Redesigning a helical minibinder against a STAS/SEC14 domain, one trial at a time

The target is a STAS/SEC14 domain-containing protein from a Myxococcota bacterium, and the sequence below may be only one domain of it. The binder is a 65-residue minibinder that meets it with two helices. Both the structures and the verdicts on binding here are computed from predicted complexes; nothing has been measured in a lab.

Target sequence: MLNNYSIQVVENICVVRYHHKPTFSEVLSSINDASNMGEFNRRLWIYEDTADLQSDEIQKVASLCKAKWPVPSKVAIVTPNDHSFGLARMHDVYREQEGVETRVFRTEIEAIVWLSNDNSMRNP

Starting binder: MELSKDELKLELMKIAISFYKMYKMAKKETKKLPKDKRKEVNEKLDRLFEVFKEFFSILFKKFNN

Here is the predicted structure of the unmutated complex.
């Protein structure tokens, strides 16, 4: 039972919200749980503090994300803190996957606006 | 009356998305206006949208407590 995170769907966006800094295990669990909500090509990941992942852990997370969402996607990451280390780790997760457009935001509203824009994505 | 913080944030997200859709629709409709009024109306809509974003930013931050 959890839960350091909650998963909600709103307007075809899969939203994962972490309540504390997630562990590697929690990141993997949240990815599996989010993928089981359905196939969402618009995903939102909301952090208070980003995970501290080692290089091998980042590779495992990246591989899992690629396996779960092989289609073109928009991925928004919300972190209120400007931690360049945490931002670099988030970029590493998505750098290896073509067709995934990733942006980092400081606020939920800016992320929601970006994800709600239809310019570059086909509607499901 | 027993909505969790996450449920309140979900409802707030629904409202925010609806507002953004209305803003986009209004911007589309301004293209039907005479050219001399189009600029003024677009500027007002954009200012309203900026205020909307500031308001929701405050609300989202408040519910993170």
């Amino acid at each position: 039972m959890l839960n350091n995170y909650s998963i909600q769907v709103v307007e075809n966006i899969c939203v994962v919200r972490y309540h504390h800094k997630p562990t590697f295990s929690e990141v993997l669990s949240s990815i599996n749980d989010a993928s089981n909500m359905g196939e969402f090509n618009r995903r939102l990941w909301i952090y208070e503090d980003t995970a501290d992942l080692q290089s091998d852990e980042i590779q495992k997370v990246a591989s899992l994300c690629k396996a779960k969402w092989p289609v073109p996607s928009k991925v928004a990451i919300v972190t209120p803190n400007d931690h360049s280390f945490g931002l670099a780790r988030m970029h590493d997760v998505y750098r290896e996957q073509e067709g995934v457009e990733t942006r980092v935001f400081r606020t939920e509203i800016e992320a929601i606006v970006w994800l709600s824009n239809d310019n570059s994505m086909r509607n499901p | 009356m027993e909505l969790s913080k996450d449920e309140l944030k979900l409802e707030l997200m629904k409202i925010a998305i609806s507002f953004y859709k209305m803003y986009k629709m209004a911007k589309k409709e301004t293209k039907k206006l005479p050219k001399d009024k189009r600029k003024e109306v677009n500027e007002k809509l954009d200012r309203l949208f900026e205020v909307f974003k500031e308001f929701f930013s405050i609300l989202f931050k408040k519910f993170n407590n």

The site on the target has two main parts. One is a set of strands, with Ser6, Gln8, Val9, Val10, Ile13, Val15 and Arg17, plus Glu11 and His19 in loops. The other is a helix running from Glu108 to Ser116, with Thr107 and Asn117 in the loops at its ends. The surface is therefore a greasy strip of valines and isoleucines edged with acids and a few polar groups.

In the starting design, binder helix 1 covers the strands and part of the target helix: Leu10, Met13 and Ile17 sit on the greasy strip, Asp6 hydrogen-bonds near its edge, and Lys21 pairs with the target's Glu11. Binder helix 2 lies along the target helix, with Phe52, Phe56 and Phe60 all touching Ile109. Each trial below alters the working design, which is replaced only when a variant is predicted to do better.

1. The first trial makes a single change on binder helix 1, Leu10→Tyr. Predicted binding is about the same, so the starting design stays the working design. Leu10 rests on the target's Gln8 and Val10, and Tyr10 rests on the same two residues. The tyrosine is larger and brings an aromatic ring and a hydroxyl, but it finds no new partner in the model. That is probably why little changes.

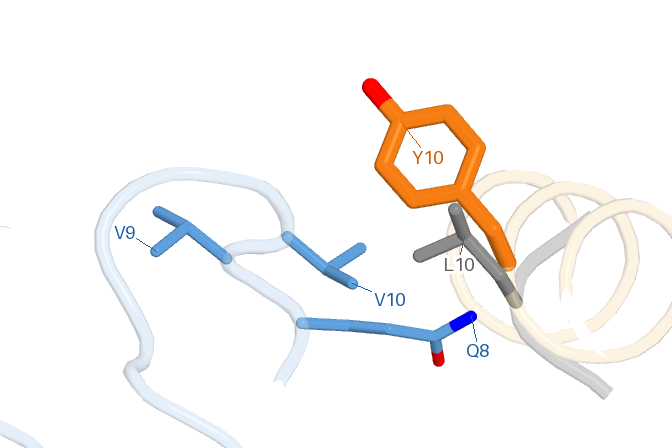
Leu10→Tyr on the binder, with the old side chain in gray, the new one in orange and the target's Gln8, Val9 and Val10 in blue. The close-ups each come from a single predicted structure, whose polar contacts are dashed; the description keeps to bonds found in a majority of the models.

2. Next comes Leu59→Met, on binder helix 2. The modelled interface scarcely moves in quality, and the change is not kept. Neither Leu59 nor Met59 has a steady contact with the target, so swapping one greasy side chain for another here has little to act on directly. Elsewhere, the binder's Tyr20 picks up the target's Asn117, while the backbone of Asp6 loses its hydrogen bond to Gln8.

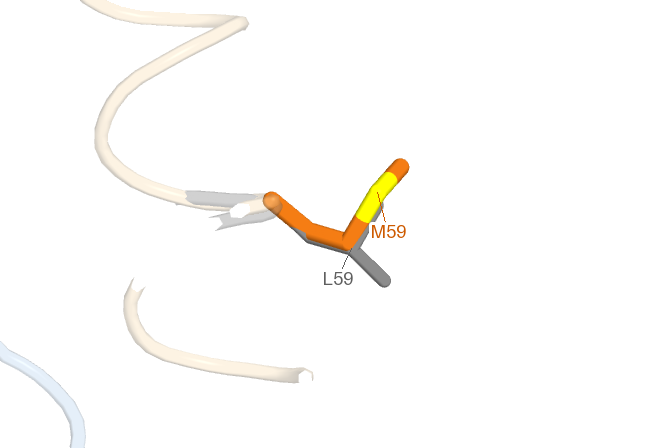
Leu59→Met on the binder, with no target residue close enough to be drawn.

3. This trial tests Lys21→His on helix 1. Predicted binding holds level, and the working design keeps its lysine. Lys21 forms a salt bridge with the target's Glu11, positive against negative. His21 gives that up and comes only marginally near Ser116. Losing a salt bridge might be expected to cost something, yet no clear penalty appears. The pairing looks helpful on paper, but the prediction does not seem to depend on it.

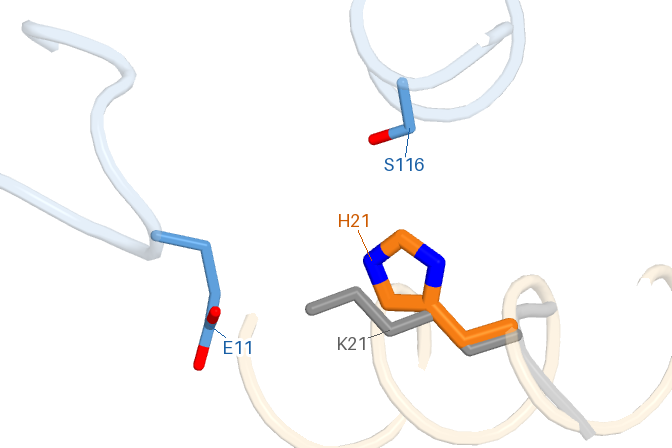
Lys21→His on the binder, with the target's Glu11 and Ser116.

4. Four changes arrive together: Lys14→Met + Ala16→Gly + Tyr20→Ile + Phe60→Tyr. Predicted binding is weaker, and none of them is carried forward. Before the changes, Lys14 lies against the target's Val10, Ala16 sits at the fringe of Ile109, Tyr20 covers Val113 and Ser116, and Phe60 covers Glu108, Ile109 and Ile112. Afterwards the model no longer places the binder reliably, so the replacements' contacts cannot be read. Glycine tends to loosen a helix, which may contribute, but the trial cannot say which change does the harm.

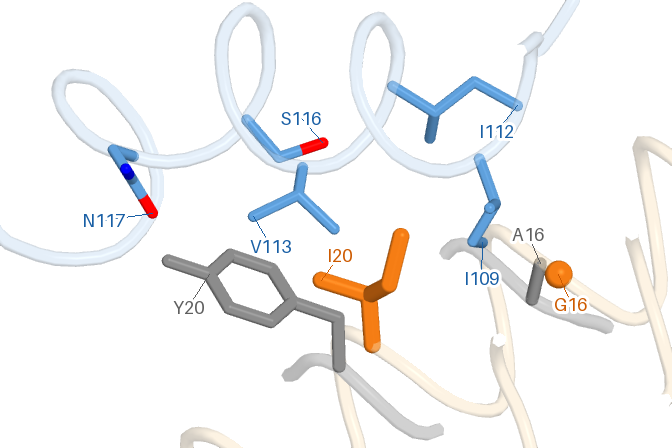
Tyr20→Ile and Ala16→Gly on the binder, with the target's Ile109, Ile112, Val113, Ser116 and Asn117.

5. Position 10 returns with a different side chain, Leu10→Lys. Predicted binding is stronger, and Lys10 enters the working design. The local contacts do not explain the gain: Lys10 lies on the target's Gln8 and Val10, just as Leu10 did, and Ile17 even loses its touch on Val10. One plausible inference is that lysine's long carbon chain keeps the greasy contact while its charged end remains comfortable in water.

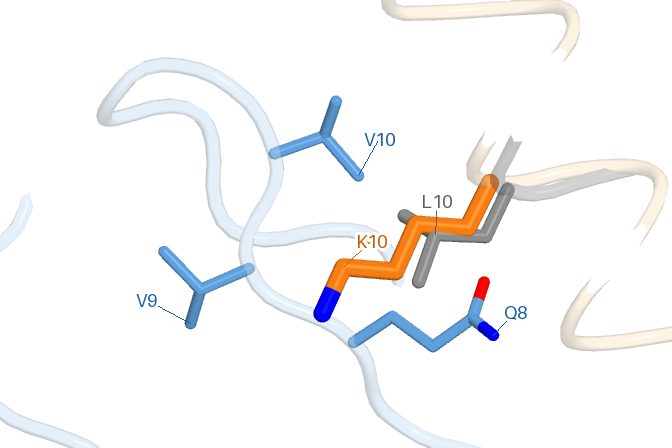
Leu10→Lys on the binder, with the target's Gln8, Val9 and Val10.

6. Another group of four follows: Glu7→Asn + Ile17→Tyr + Lys24→Asn + Phe60→Glu. The modelled interface deteriorates badly, and the working design is left as it was. In that design Ile17 packs against the target's Glu11 and Ile112, and Phe60 against Glu108 and Ile112, while Glu7 and Lys24 are only peripheral. With all four changed, no trustworthy placement remains to compare. Putting a negative Glu60 where the target offers Glu108 is a likely problem, though the bulkier Tyr17 could matter too, and nothing here separates them.

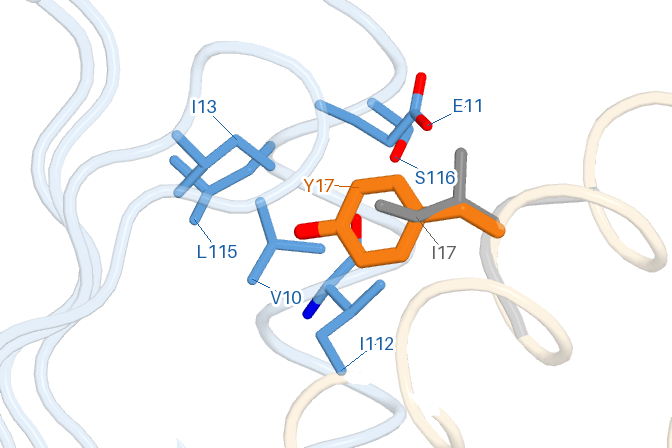
Ile17→Tyr on the binder, the variant laid onto the earlier design's pose, with the target's Val10, Glu11, Ile13, Ile112, Leu115 and Ser116.

7. This trial combines Met13→Leu + Lys14→Leu + Ser57→Lys + Phe60→Met. The modelled interface improves, and all four changes join the working design. Leu13 keeps the target's Val15 and Ile112 but drops Val10 and Ile13, which Met13 also touched. Leu14 settles firmly on Val10 and Glu11, where Lys14 was only nearby. Lys57 now reaches across Thr107 and Ile109, which Ser57 scarcely met. Met60 keeps Glu108 but gives up Ile112, and Phe56 gains a contact with Glu108. The added contacts at 14 and 57 may well help, but the credit belongs to the set.

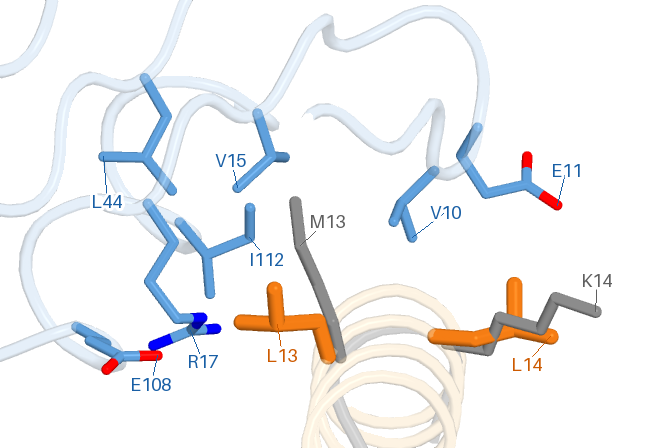
Met13→Leu and Lys14→Leu on the binder, with the target's Val10, Glu11, Val15, Arg17, Leu44, Glu108 and Ile112.

8. A lone change on helix 2 comes next, Phe56→Leu. Predicted binding is stronger again, and Leu56 is carried forward. Phe56 packs on the target's Glu108 and Ile109; Leu56 keeps only Ile109. Around it, Leu13 now meets Glu108 and Lys53 meets Glu110, although the binder's Glu50 also ends up near Glu110, negative beside negative. A reasonable inference is that the smaller leucine still satisfies Ile109 while leaving room for its neighbors to settle.

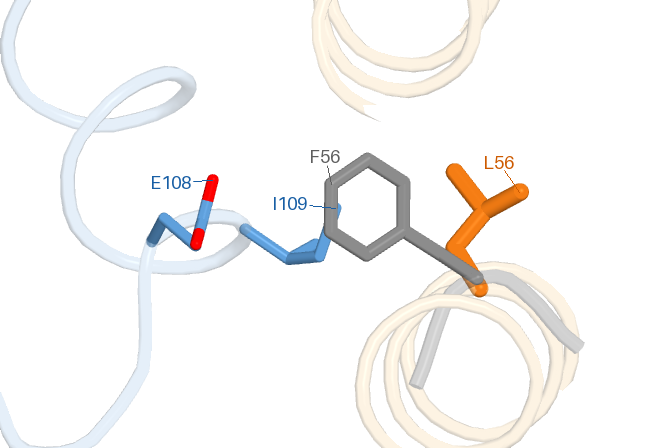
Phe56→Leu on the binder, with the target's Glu108 and Ile109.

9. Ile17→Val trims one carbon from a buried-looking spot on helix 1. Predicted binding does not shift noticeably, and the isoleucine stays. Both side chains pack on the target's Glu11 and Ile112. They are close in size and equally greasy, which probably accounts for the tie.

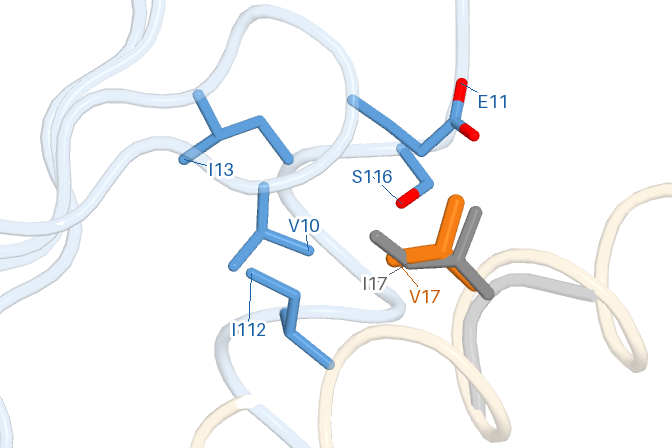
Ile17→Val on the binder, with the target's Val10, Glu11, Ile13, Ile112 and Ser116.

10. Near the start of helix 1, the change is Asp6→Leu. The two versions come out roughly even, so Asp6 remains. The aspartate hydrogen-bonds to the target's Ser6 and His19 and forms a salt bridge with Arg17. Leu6 loses all of these and packs on Ser6 instead, while the backbone hydrogen bond to Gln8 survives. Ile17 also gains Ser116. Greasy contact may be making up for the lost polar bonds, but the predictions give no reason to prefer it.

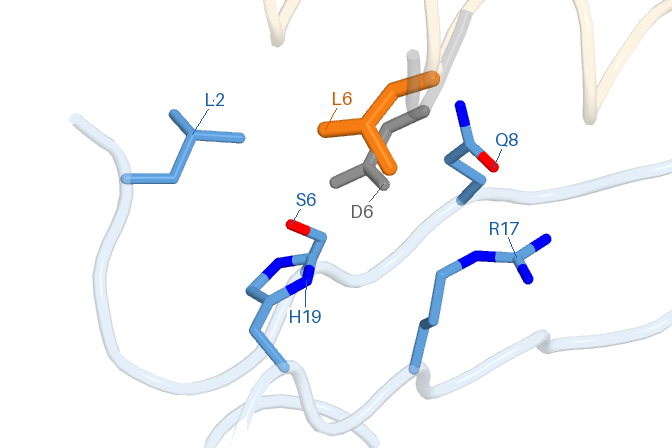
Asp6→Leu on the binder, with the target's Leu2, Ser6, Gln8, Arg17 and His19.

11. Lys24→Asn is now tried without companions. Predicted binding stays where it was, and the lysine is retained. Lys24 only grazes the target's Ser116, and the shorter Asn24 has no steady contact at all. With so little at stake in the model, a flat result is unsurprising.

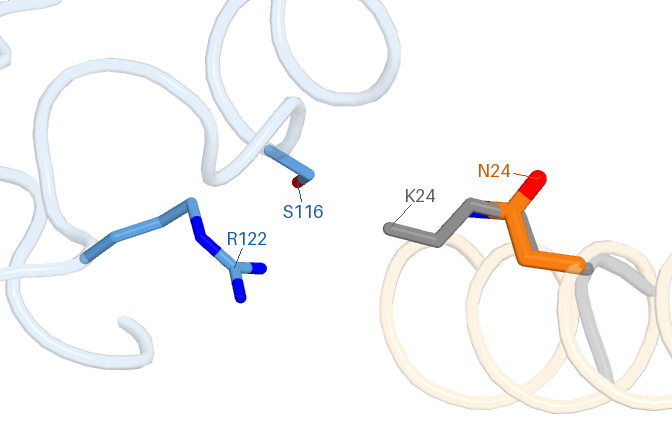
Lys24→Asn on the binder, with the target's Ser116 and Arg122.

12. The change here is Glu2→Leu, in the loop before helix 1. The modelled interface is essentially unchanged, and Glu2 stays. Neither side chain has a steady contact with the target, so even a switch from charged to greasy has no direct route to affect binding.

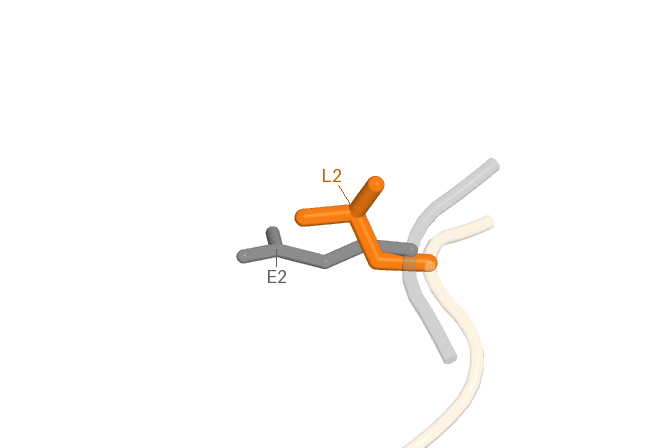
Glu2→Leu on the binder, with no target residue close enough to be drawn.

13. Four changes are made at once: Leu12→Val + Lys24→Arg + Leu56→Ser + Lys57→Tyr. The modelled interface deteriorates, and the working design is unchanged. Lys57 has been packing on the target's Thr107, Ile109 and Glu110 and forming a salt bridge with Glu110; Tyr57 keeps only Thr107. Ser56 still touches Ile109, but with a smaller, more polar side chain. Val12 stays peripheral, as Leu12 was. Arg24 actually gains a salt bridge with the target's Asp118, and Lys10 gains a hydrogen bond to the backbone of Val9. The lost charge pairing at 57 is a natural suspect, but the set does not isolate it.

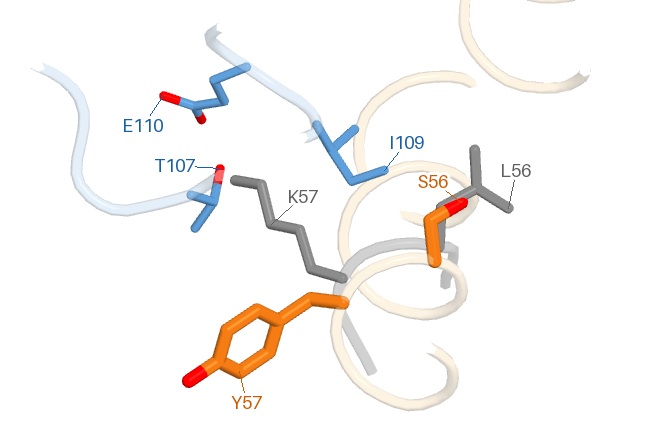
Lys57→Tyr and Leu56→Ser on the binder, with the target's Thr107, Ile109 and Glu110.

14. Pro34→Ser falls in the loop between the binder's two helices. Predicted binding is much the same, and the proline is kept. Neither residue meets the target. Serine is more flexible than proline, but any effect of that on the loop does not show in the outcome.

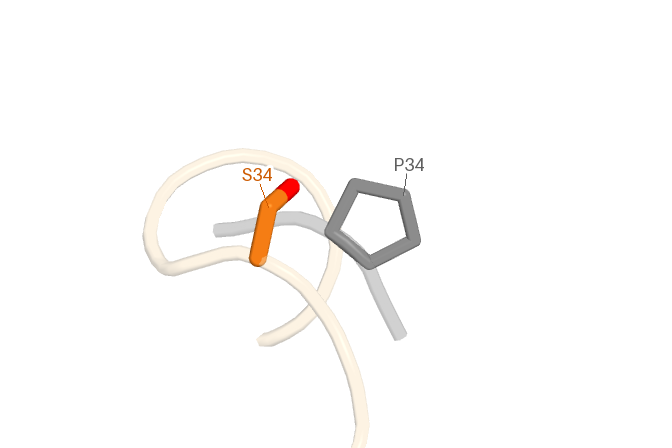
Pro34→Ser on the binder, with no target residue close enough to be drawn.

15. Position 10 gets its largest side chain in Lys10→Trp. The result is a draw, and Lys10 stays. Lys10 packs on the target's Gln8 and Val10; Trp10 covers those plus Ser6, Val15 and Arg17. Ala16 and Ile17 also gain contacts, with Ile109 and Val10 respectively. In exchange, Asp6 loses its hydrogen bonds to Ser6 and His19 and its backbone bond to Gln8. The broad aromatic contact is probably offset by those polar losses.

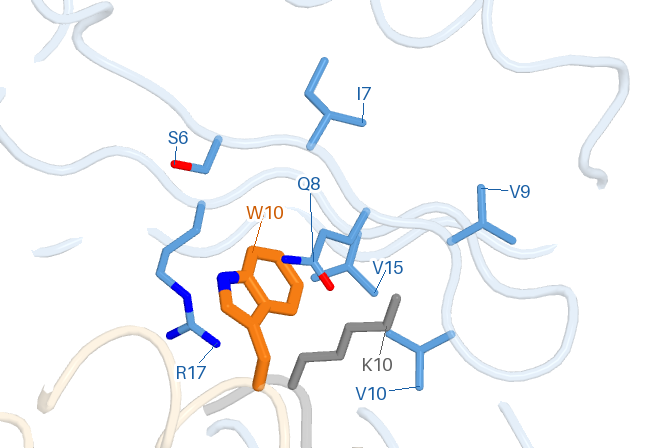
Lys10→Trp on the binder, with the target's Ser6, Ile7, Gln8, Val9, Val10, Val15 and Arg17.

16. Ala16→Leu enlarges a small residue on helix 1. Predicted binding is neither clearly better nor clearly worse, and the alanine remains. Ala16 sits at the edge of the target's Ile109 and Ile112, whereas Leu16 packs on both and on Val113. Tyr20, however, loses its contact with Asn117. The extra greasy surface suits its neighbors, yet it brings no visible net gain.

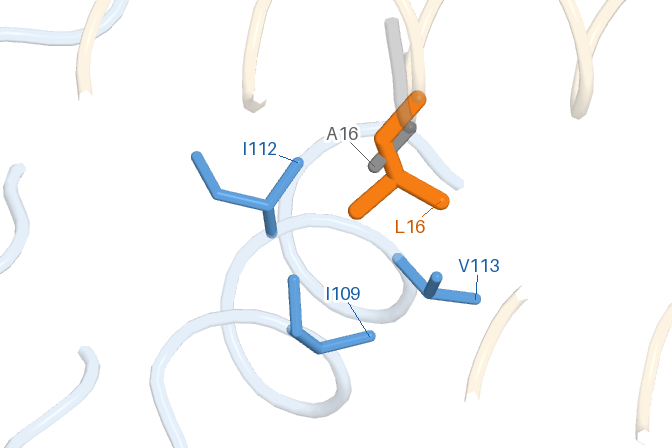
Ala16→Leu on the binder, with the target's Ile109, Ile112 and Val113.

The best design overall is the one reached in trial 8. It carries Leu10→Lys, Met13→Leu, Lys14→Leu, Phe56→Leu, Ser57→Lys and Phe60→Met, and its predicted binding is far stronger than the starting design's.

Final binder: MELSKDELKKELLLIAISFYKMYKMAKKETKKLPKDKRKEVNEKLDRLFEVFKEFLKILMKKFNN

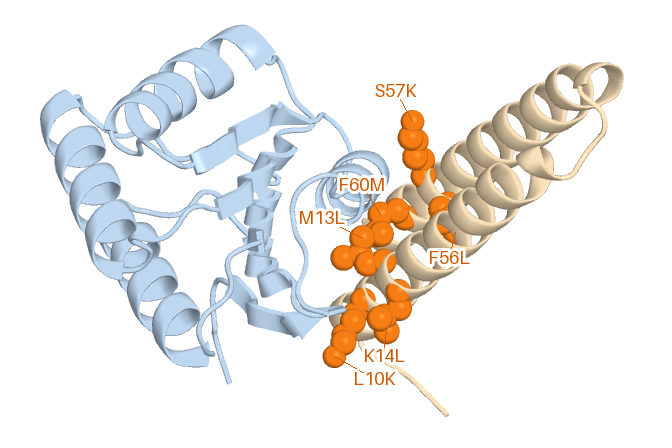
The whole final complex, with the target in pale blue, the binder in pale orange and the side chains that differ from the start as orange spheres.

What does this target want from a binder? The predictions favor a greasy core along helix 1. Position 17 accepts isoleucine or valine against Glu11 and Ile112, and leucines at 13 and 14 belong to a set that improves the model. At position 10, lysine is favored over leucine; tyrosine only matches leucine, and tryptophan only matches lysine. On helix 2, leucine at 56 is favored over phenylalanine for meeting Ile109.

The target's acids at the edge appear to suit lysines. Lys53 and Lys57 both pair with Glu110 in the final model, and Lys57 arrives in a set that helps and is lost in one that hurts. Lys21 pairs with Glu11, though histidine there does about as well. Asp6 makes good polar contacts with Ser6, His19 and Arg17, but leucine ties with it, so neither is essential on this evidence.

The cautions are looser, because they come from grouped changes. It seems wise to avoid a negative side chain at 60 beside Glu108, glycine at 16, and the loss of Tyr20, which covers Val113 and Ser116. Positions 2, 34 and 59 do not touch the target, and the single changes tried there barely alter the prediction, so effort is better spent on the residues that do.